# Tuning a minibinder against an SCP2 domain, mutation by mutation

The target is an SCP2 domain-containing protein from Myxococcota: MSDALPVYWTPGFTDVFIDALSKDPAFQKASRSLEQTIVLRCLDTPRGTDVLVAYQIDRGRVSCAEFAEEPAPSSLRDRPFDKATTLGRSTAPFDFWVKLDKGEVGVIDVITSPDYQLEGSKLKILRYIKAFTRMGDVAKELPKRYA

The starting design is a helical minibinder of 65 residues: MKKEWKEFIDLFIEQLKEQGASDKELKRIRKNLERLEKRAKNEEEFEKDFIELMKEFGKDLAKNR

The two are predicted to dock like this:
């Protein structure tokens, strides 16, 4: 029982998360016109690693196009942003992601903090803000361990 | 105002309310967001103005706490 919870920013959590998103009616509705890839990077996990996850969203269905983990500081930080295939890429330290997941920081902090980097067309990303907000809410609701 | 931008403003205002913004602050930021969409000439100018608006608003929230 004690080891049933997935660890945040691991493949186990990613599998639970994409399944939950694909089954979430509010996310399905908000992502009805969304056919895009988004990339999330987490720096300096408690394991001494950086993590990159690429999510493919196909009108309510989510799959993991890539999960990569490397010792920090990793070459994952140096990957070029592929604007031709990726709607947006978000990068932040593990501690920032945890604060966001716990609700200790919010949308203003995401926009203004030097710890959070968002790459991509902000106008295109904002068009789908309802879907991305719901994505964050689904993650918050999932049982998980941070370490 | 485009439908998507209106939906964004409504959602964003709700999130700011949850973070403790007053009704007066919410009314002001809504007005500024509506003006921003109408004034922006291109995507680059919009992004710059949006980030600056958020920085000013964040400072005002922190100051009033």
């Amino acid at each position: 029982m004690s080891d049933a919870l997935p660890v945040y920013w691991t493949p186990g959590f990613t599998d639970v998360f994409i399944d939950a998103l694909s089954k979430d009616p509010a996310f399905q509705k908000a992502s009805r016109s969304l056919e895009q890839t988004i990339v999330l990077r987490c720096l300096d996990t408690p394991r001494g690693t950086d993590v990159l996850v690429a999510y493919q969203i196909d009108r309510g269905r989510v799959s993991c196009a890539e999960f990569a983990e490397e010792p920090a500081p990793s070459s994952l930080r140096d990957r070029p942003f592929d604007k031709a295939t990726t709607l947006g890429r978000s990068t932040a330290p593990f501690d920032f992601w945890v604060k966001l997941d716990k609700g200790e920081v919010g949308v203003i902090d995401v926009i203004t903090s030097p710890d959070y980097q968002l790459e991509g067309s902000k106008l295109k990303i904002l068009r789908y803000i309802k879907a991305f907000t719901r994505m964050g809410d689904v993650a918050k609701e999932l049982p998980k361990r941070y370490a | 105002m485009k439908k998507e931008w209106k939906e964004f403003i409504d959602l964003f205002i709700e999130q700011l309310k949850e973070q403790g913004a007053s009704d007066k602050e919410l009314k002001r930021i809504r007005k500024n967001l509506e003006r921003l969409e109408k004034r922006a000439k291109n995507e680059e100018e919009f992004e710059k103005d949006f980030i600056e608006l958020m920085k000013e608003f964040g400072k005002d929230l922190a100051k009033n706490r």

The target site combines hydrophobic side chains (Val107, Ile108, Ile111, Leu123, Leu126, Ile129) with charged ones (Asp109, Lys122, Arg127, Lys130). These lie in helices, while Gly106 and Ser121 sit in loops. Throughout, residues numbered above 100 belong to the target and the rest to the binder.

The binder starts out using helix 1, including Phe8, Leu11 and Phe12, and helix 3, including Phe46, Glu47 and Phe50. All structures and changes in binding here come from computation, not experiment. Each design is built on and compared with the baseline, the best design so far.

## E4Q

What happens when E4Q removes a negative charge early in helix 1?

Result: Predicted binding is essentially unchanged. Glu4 only grazes the target's Arg127, whereas Gln4 rests against it, but Leu11 loses contact with Thr133. The starting design remains the baseline.

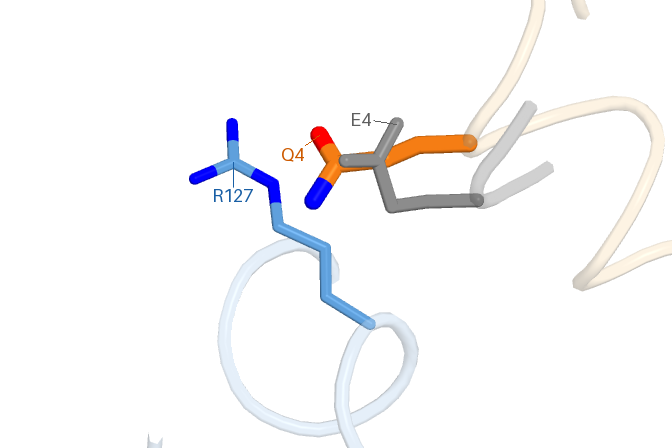
E4Q beside Arg127, with the old side chain in gray, the new in orange and the target in blue. Only one of the repeated predictions is pictured each time, with dashes for its possible hydrogen bonds; the text follows the consensus of the predictions, so the two can differ.

## F57Y

Does adding a hydroxyl in helix 3 with F57Y matter?

Result: Predicted affinity stays about level, so the mutation is dropped. Tyr57 sits against Ile108, which Phe57 merely brushed. Elsewhere, gains and losses may cancel: Glu14 forms a salt bridge with Lys130, for example, while Leu11 leaves Ile129 and Lys130.

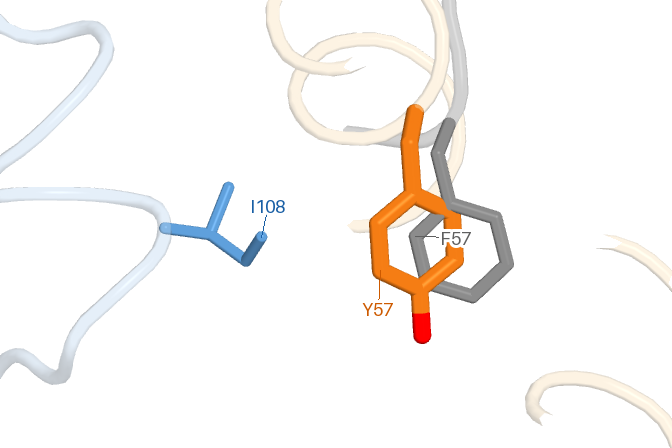
F57Y next to the target's Ile108.

## E4Q+E43R+K55R

How does the more positively charged E4Q+E43R+K55R fare?

Result: It is comparable by the score, and the baseline stands. The binder docks differently, however. Position 43 trades Ser121 and Leu123 for Ile108 and a salt bridge with Asp109. Gln4 also meets Ile108, while position 55 moves from Thr112 to the like-charged Lys130. Similar outcomes can hide different interfaces.

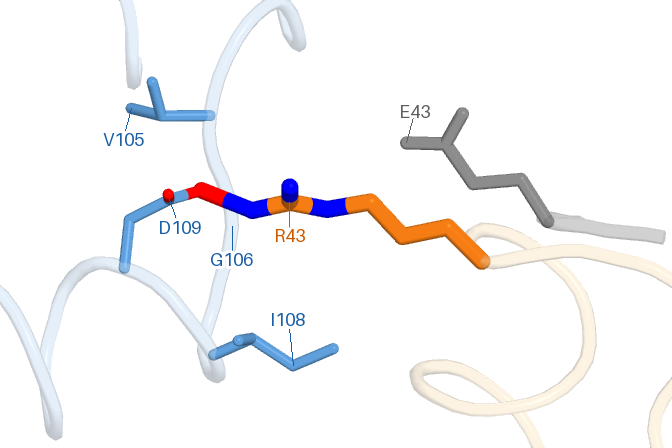
E43R with target Val105, Gly106, Ile108 and Asp109, the old binder overlaid on the new pose.

## Q19E

What does swapping an amide for an acid in helix 1, Q19E, do?

Result: Predicted affinity increases, and this becomes the baseline. Gln19 touched Gly106. Glu19 keeps that contact, reaches Val107 and hydrogen-bonds to its backbone. A carboxylate is a good acceptor for a backbone NH, so it plausibly anchors this end of the helix. Nearby, Ile129 and Thr133 now meet Gln15 instead of Leu11.

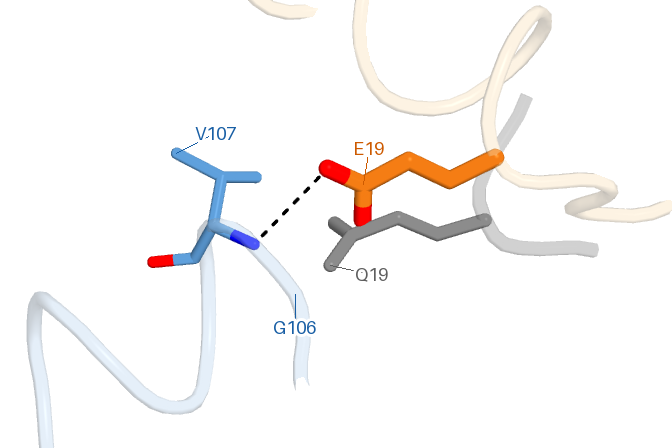
Q19E with target Gly106 and Val107, the old binder overlaid on the new pose.

## E37A+I51V+M54I

What comes of changing helices 2 and 3 together with E37A+I51V+M54I?

Result: Predicted binding is improved, and all three mutations carry forward. Position 37 has no stable target contact either way, the shorter Val51 gives up Lys122, and Ile54 covers Ile108 and Ile111 as methionine did. Elsewhere, Glu47 gains a hydrogen bond to Ser121 and Leu11 reaches Arg127. The benefit may be indirect, and no single mutation can take the credit.

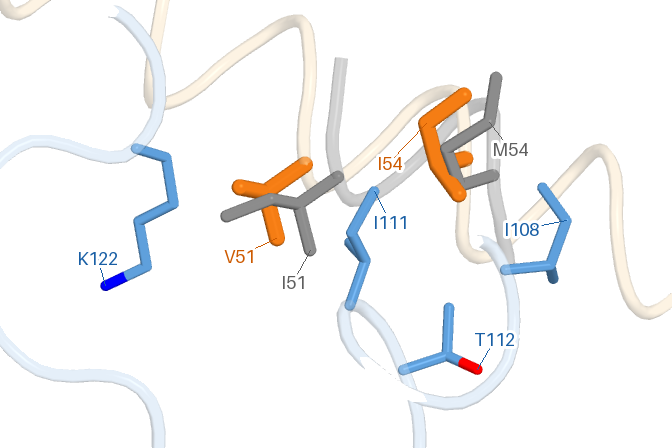
M54I and I51V with target Ile108, Ile111, Thr112 and Lys122.

## E43D+L61Q

Does E43D+L61Q, a shorter acid and a new amide in helix 3, make a difference?

Result: Predicted affinity hardly moves, and neither mutation is kept. Asp43 lies against Leu123 just as Glu43 did, and Gln61 only skims Ile108. A new salt bridge between Glu7 and Arg127 brings no evident net gain.

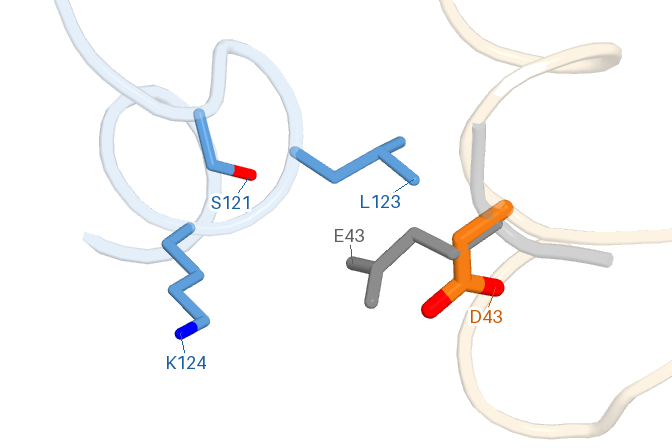
E43D near target Ser121, Leu123 and Lys124.

## F46Y+F57L

How does helix 3 respond when F46Y+F57L replaces two phenylalanines?

Result: Predicted binding is reduced, so the baseline stays. Tyr46 retains Leu123, but Leu57 no longer holds Ile108, although Leu61 now reaches it. The cost could come from the missing ring at 57 or from a polar hydroxyl near the target's leucine.

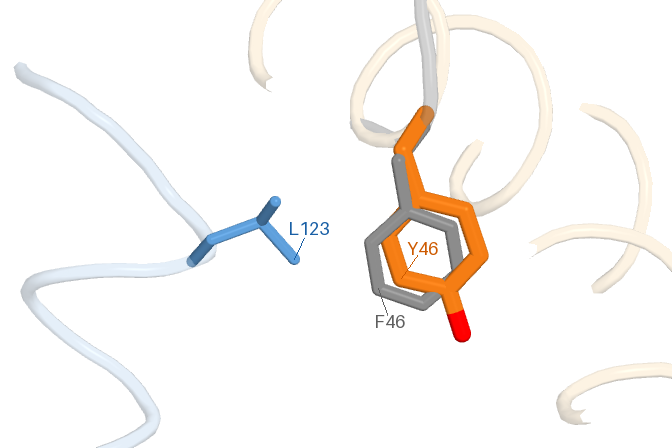
F46Y against the target's Leu123.

## E43Q+F50M

What about another helix 3 pair, E43Q+F50M?

Result: Predicted affinity decreases sharply, and the pair is discarded. Gln43 keeps Leu123 and adds a hydrogen bond to Ser121. Met50, however, abandons the ring's contacts with Ile111 and Leu126 and only brushes Lys122. Ile54 and Phe57 also lose Ile108. Lost hydrophobic packing around position 50 seems the likelier cause, though the mutations are not separated.

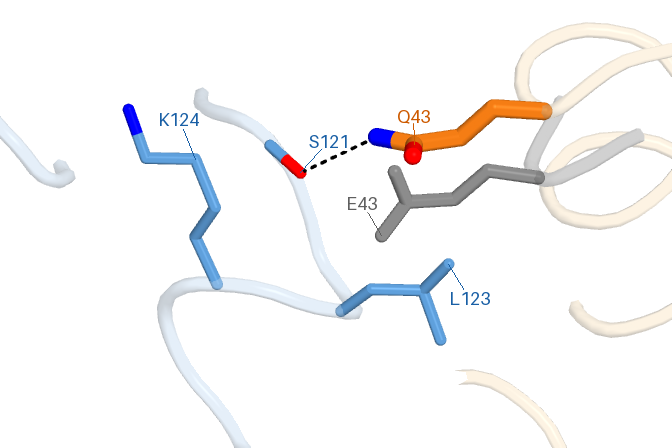
E43Q with target Ser121, Leu123 and Lys124.

## E19S+E47G

What if E19S+E47G replaces two glutamates with small residues?

Result: This is expected to reduce affinity greatly and is not adopted. In the baseline, Glu19 hydrogen-bonds to the Val107 backbone, and Glu47 to Ser121 and the Lys122 backbone. The mutant has no reliable docked structure. Serine probably lacks the reach, while glycine removes a side chain and may loosen helix 3.

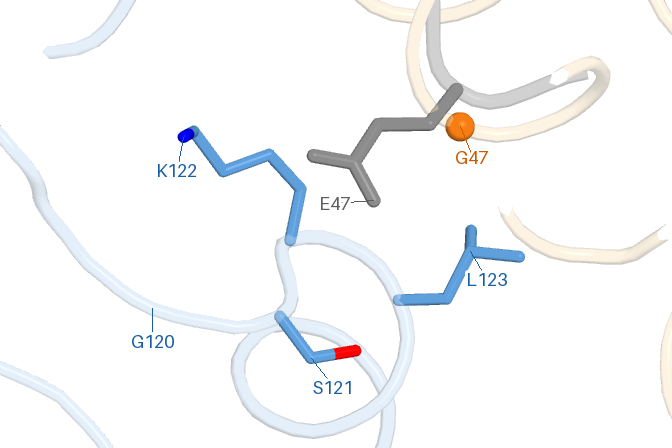
E47G beside target Gly120, Ser121, Lys122 and Leu123.

## L11I+F46I

How do the hydrophobic swaps L11I+F46I turn out?

Result: The design is far inferior by the score and is set aside. Leu11 lay against Arg127 and Lys130, and Phe46 against Leu123, but both isoleucines make only glancing contacts. The Glu14 salt bridge to Lys130 also disappears. Isoleucine branches close to the backbone, so shape and reach appear to matter beyond hydrophobicity.

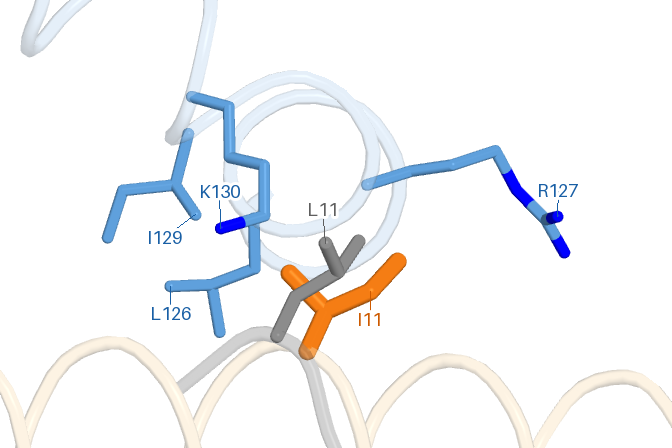
L11I among target Leu126, Arg127, Ile129 and Lys130.

## F12Y

What is the effect of one extra hydroxyl in helix 1, F12Y?

Result: Predicted binding is severely reduced, and phenylalanine stays. Phe12 nestles against Val107 and Ile111, whereas the tyrosine version cannot be placed with confidence. Those target side chains offer no hydrogen-bond partner, so burying a hydroxyl there is probably costly, and there may be no room for it.

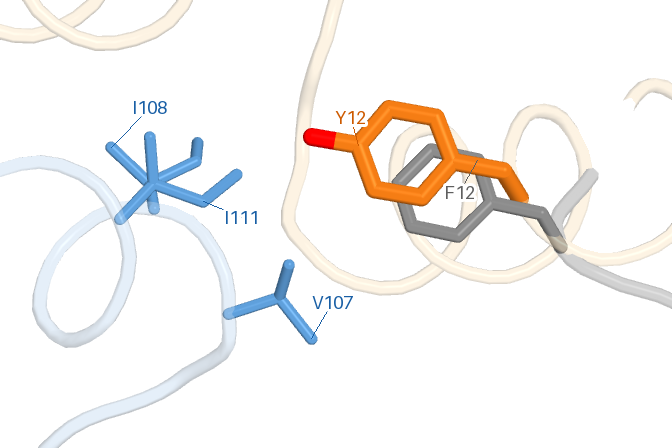
F12Y with target Val107, Ile108 and Ile111.

## F12Y+G58A

Does the picture change with F12Y+G58A, which also adds a methyl group in helix 3?

Result: Predicted affinity again falls far below the baseline, which is retained. Gly58 only grazed Ile108, and the uncertain pose leaves the new contacts unknown. Alanine generally favors helices, but it does not offset Tyr12 here.

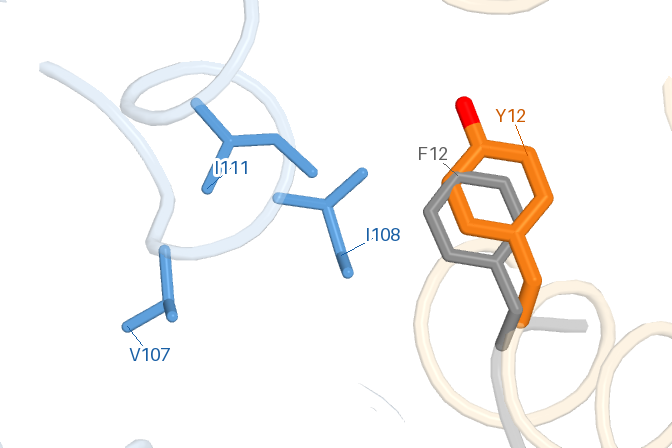
F12Y in the double mutant, with target Val107, Ile108 and Ile111.

## L11V+E47N+F50W

Where does L11V+E47N+F50W lead, with two shorter side chains and a larger one?

Result: Predicted affinity decreases steeply, and none is kept. No dependable pose emerges. Valine and asparagine may fall short of Arg127 and the Ser121 region, respectively, while tryptophan may fit poorly against Ile111 and Leu126. Their individual effects are unknown.

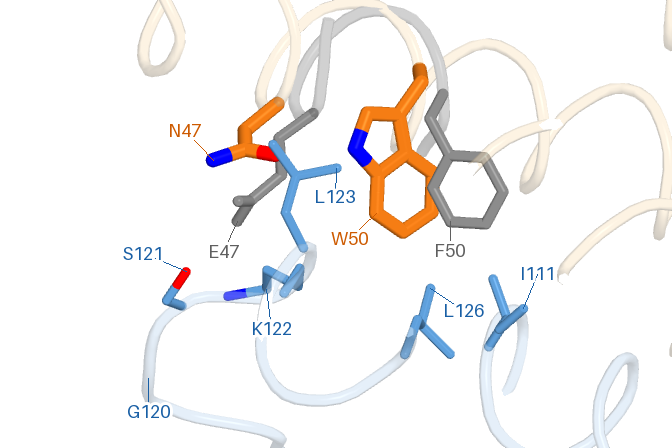
E47N and F50W with target Ile111, Gly120 through Leu123, and Leu126.

## F12M+E14Q+E47M

How does F12M+E14Q+E47M, replacing a ring and two acids, compare?

Result: It is much inferior by the score, leaving the baseline in place. Its docking is too uncertain to read. The mutations alter Phe12's hydrophobic fit, remove the charge that pairs Glu14 with Lys130, and take away Glu47's hydrogen-bonding carboxylate. Any of these could contribute.

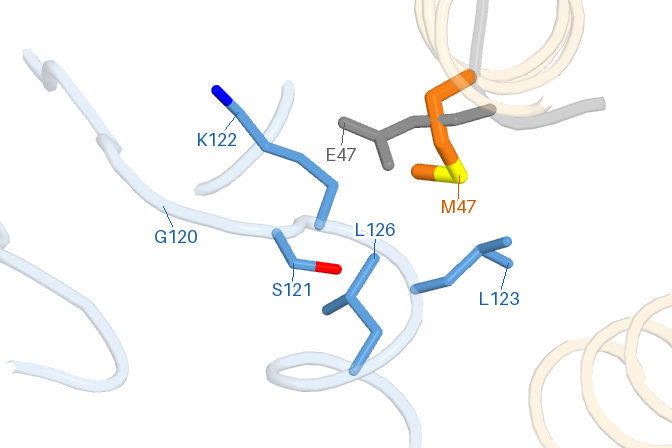
E47M near target Gly120 through Leu123, and Leu126.

## D23E+I54M

What happens when D23E+I54M lengthens a helix 2 acid and restores Met54?

Result: Predicted binding is about the same, so Asp23 and Ile54 stay. Position 23 makes no lasting target contact, and either residue at 54 covers Ile108 and Ile111. This suggests that M54I was not essential to the earlier gain. Glu47 loses its hydrogen bond to Ser121, so that bond also looks dispensable.

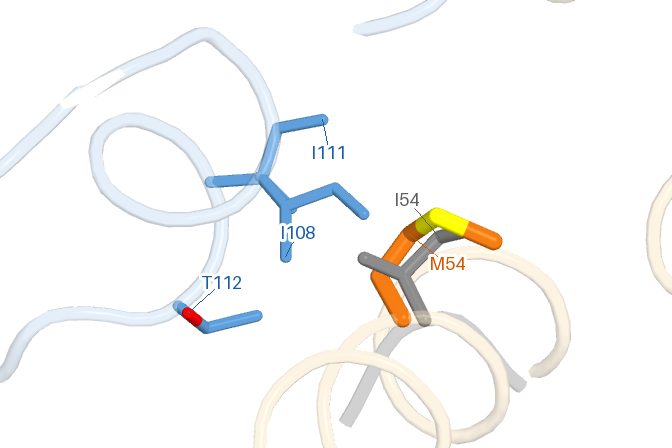
I54M against target Ile108, Ile111 and Thr112.

## E14F+E19N

What does exchanging two helix 1 acids through E14F+E19N do?

Result: Predicted binding is strongly reduced, and both glutamates remain. Phe14 forfeits the Lys130 salt bridge without finding a stable contact. Asn19 still touches Val107 but loses Gly106 and the backbone hydrogen bond. Leu11 also slips from Arg127 and Lys130 to Leu126. Either polar interaction may help position the helix.

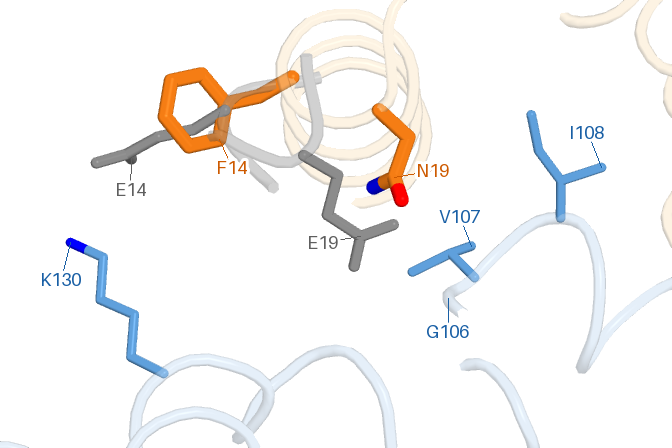
E19N and E14F with target Gly106, Val107, Ile108 and Lys130.

## F8A+G58K

What if F8A+G58K trims a ring from helix 1 and adds a lysine to helix 3?

Result: The pair is expected to enhance affinity and joins the baseline. Where Gly58 scarcely met the target, Lys58 lies along Ile108 and forms a salt bridge with Asp109, suiting its hydrocarbon stem and charged tip. Ala8 keeps Leu126 but gives up Leu123, which Trp5 picks up, and Phe12 extends to Leu126. Both the lysine and the repacking could contribute.

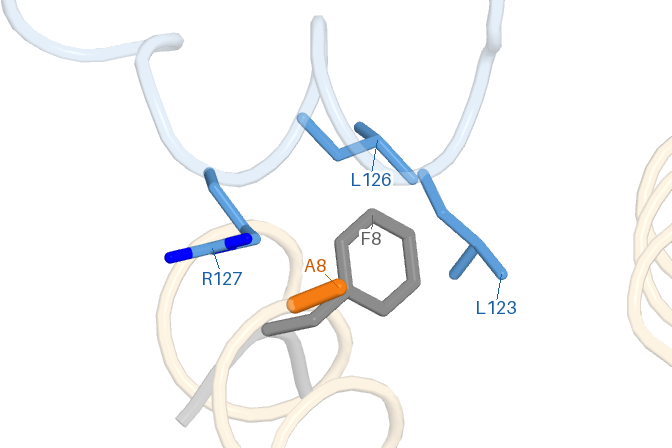
F8A with target Leu123, Leu126 and Arg127.

## Q15L

Does a hydrophobic residue in place of a helix 1 amide, Q15L, suit the site?

Result: Predicted affinity decreases substantially, so Gln15 is retained. Leu15 holds Val107 and Ile129 but loses Thr133. On helix 3, Phe50 leaves Ile111 and Ile54 leaves Ile108 and Thr112, although Lys58 gains a hydrogen bond to Thr112. The swap seems to disturb how both helices sit.

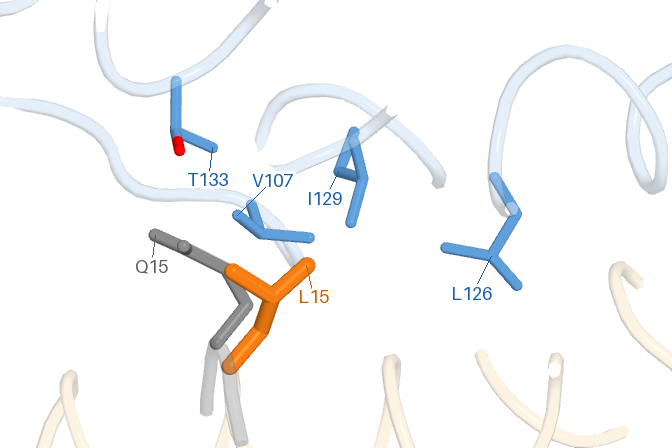
Q15L among target Val107, Leu126, Ile129 and Thr133.

## F50D

What follows when F50D puts an acid in place of a helix 3 ring?

Result: Predicted binding is greatly reduced, and the mutation is rejected. The pose shifts, with Asp50 leaving Ile111 and Leu126 to hydrogen-bond with Ser121 and the backbone of Lys122 and Leu123. Glu14 loses its salt bridge too. The new hydrogen bonds apparently cannot repay the lost hydrophobic packing.

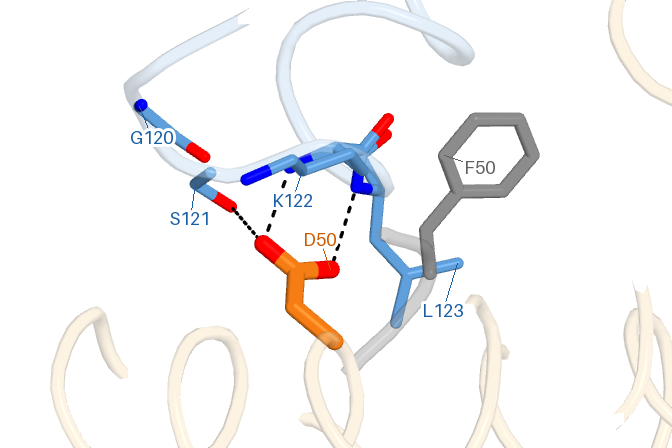
F50D with target Gly120 through Leu123, the old binder overlaid on the new pose.

## The final design: F8A+Q19E+E37A+I51V+M54I+G58K

The best design is far superior to the start by the score, and its interface is predicted with confidence.

Its sequence is: MKKEWKEAIDLFIEQLKEEGASDKELKRIRKNLERLAKRAKNEEEFEKDFVELIKEFKKDLAKNR

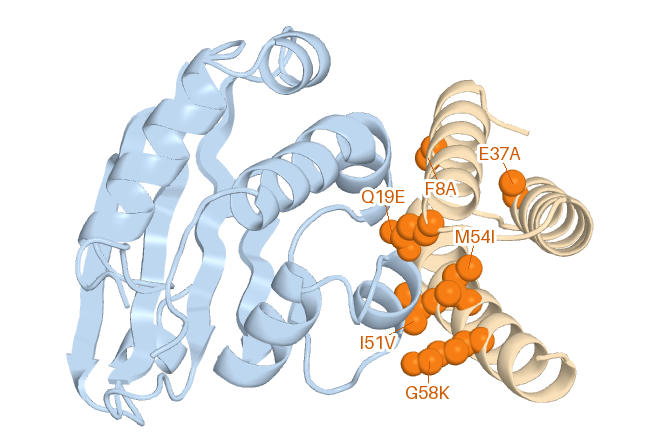
The final complex, with the target in pale blue, the binder in pale orange and mutated side chains as orange spheres.

## What this target wants

The predictions favor a well-fitted hydrophobic center: Phe12 against the target's Val107, Ile111 and Leu126, and Phe50 against Ile111 and Leu126. Single mutations support both, as well as glutamine over leucine at 15. Evidence for Leu11, Phe46 and Phe57 comes from combined mutations and is less certain. Position 54 appears to accept isoleucine or methionine.

Around that center, the predictions favor long polar side chains: Glu19 at the Val107 backbone and, more tentatively, Glu47 at the Lys122 and Leu123 backbone, Glu14 opposite Lys130, and Lys58 opposite Asp109, introduced together with a small residue at 8.

They argue against a hydroxyl on ring 12, an acid at 50, leucine at 15, and combinations that shorten the glutamates at 19 and 47 or put isoleucine or valine at 11.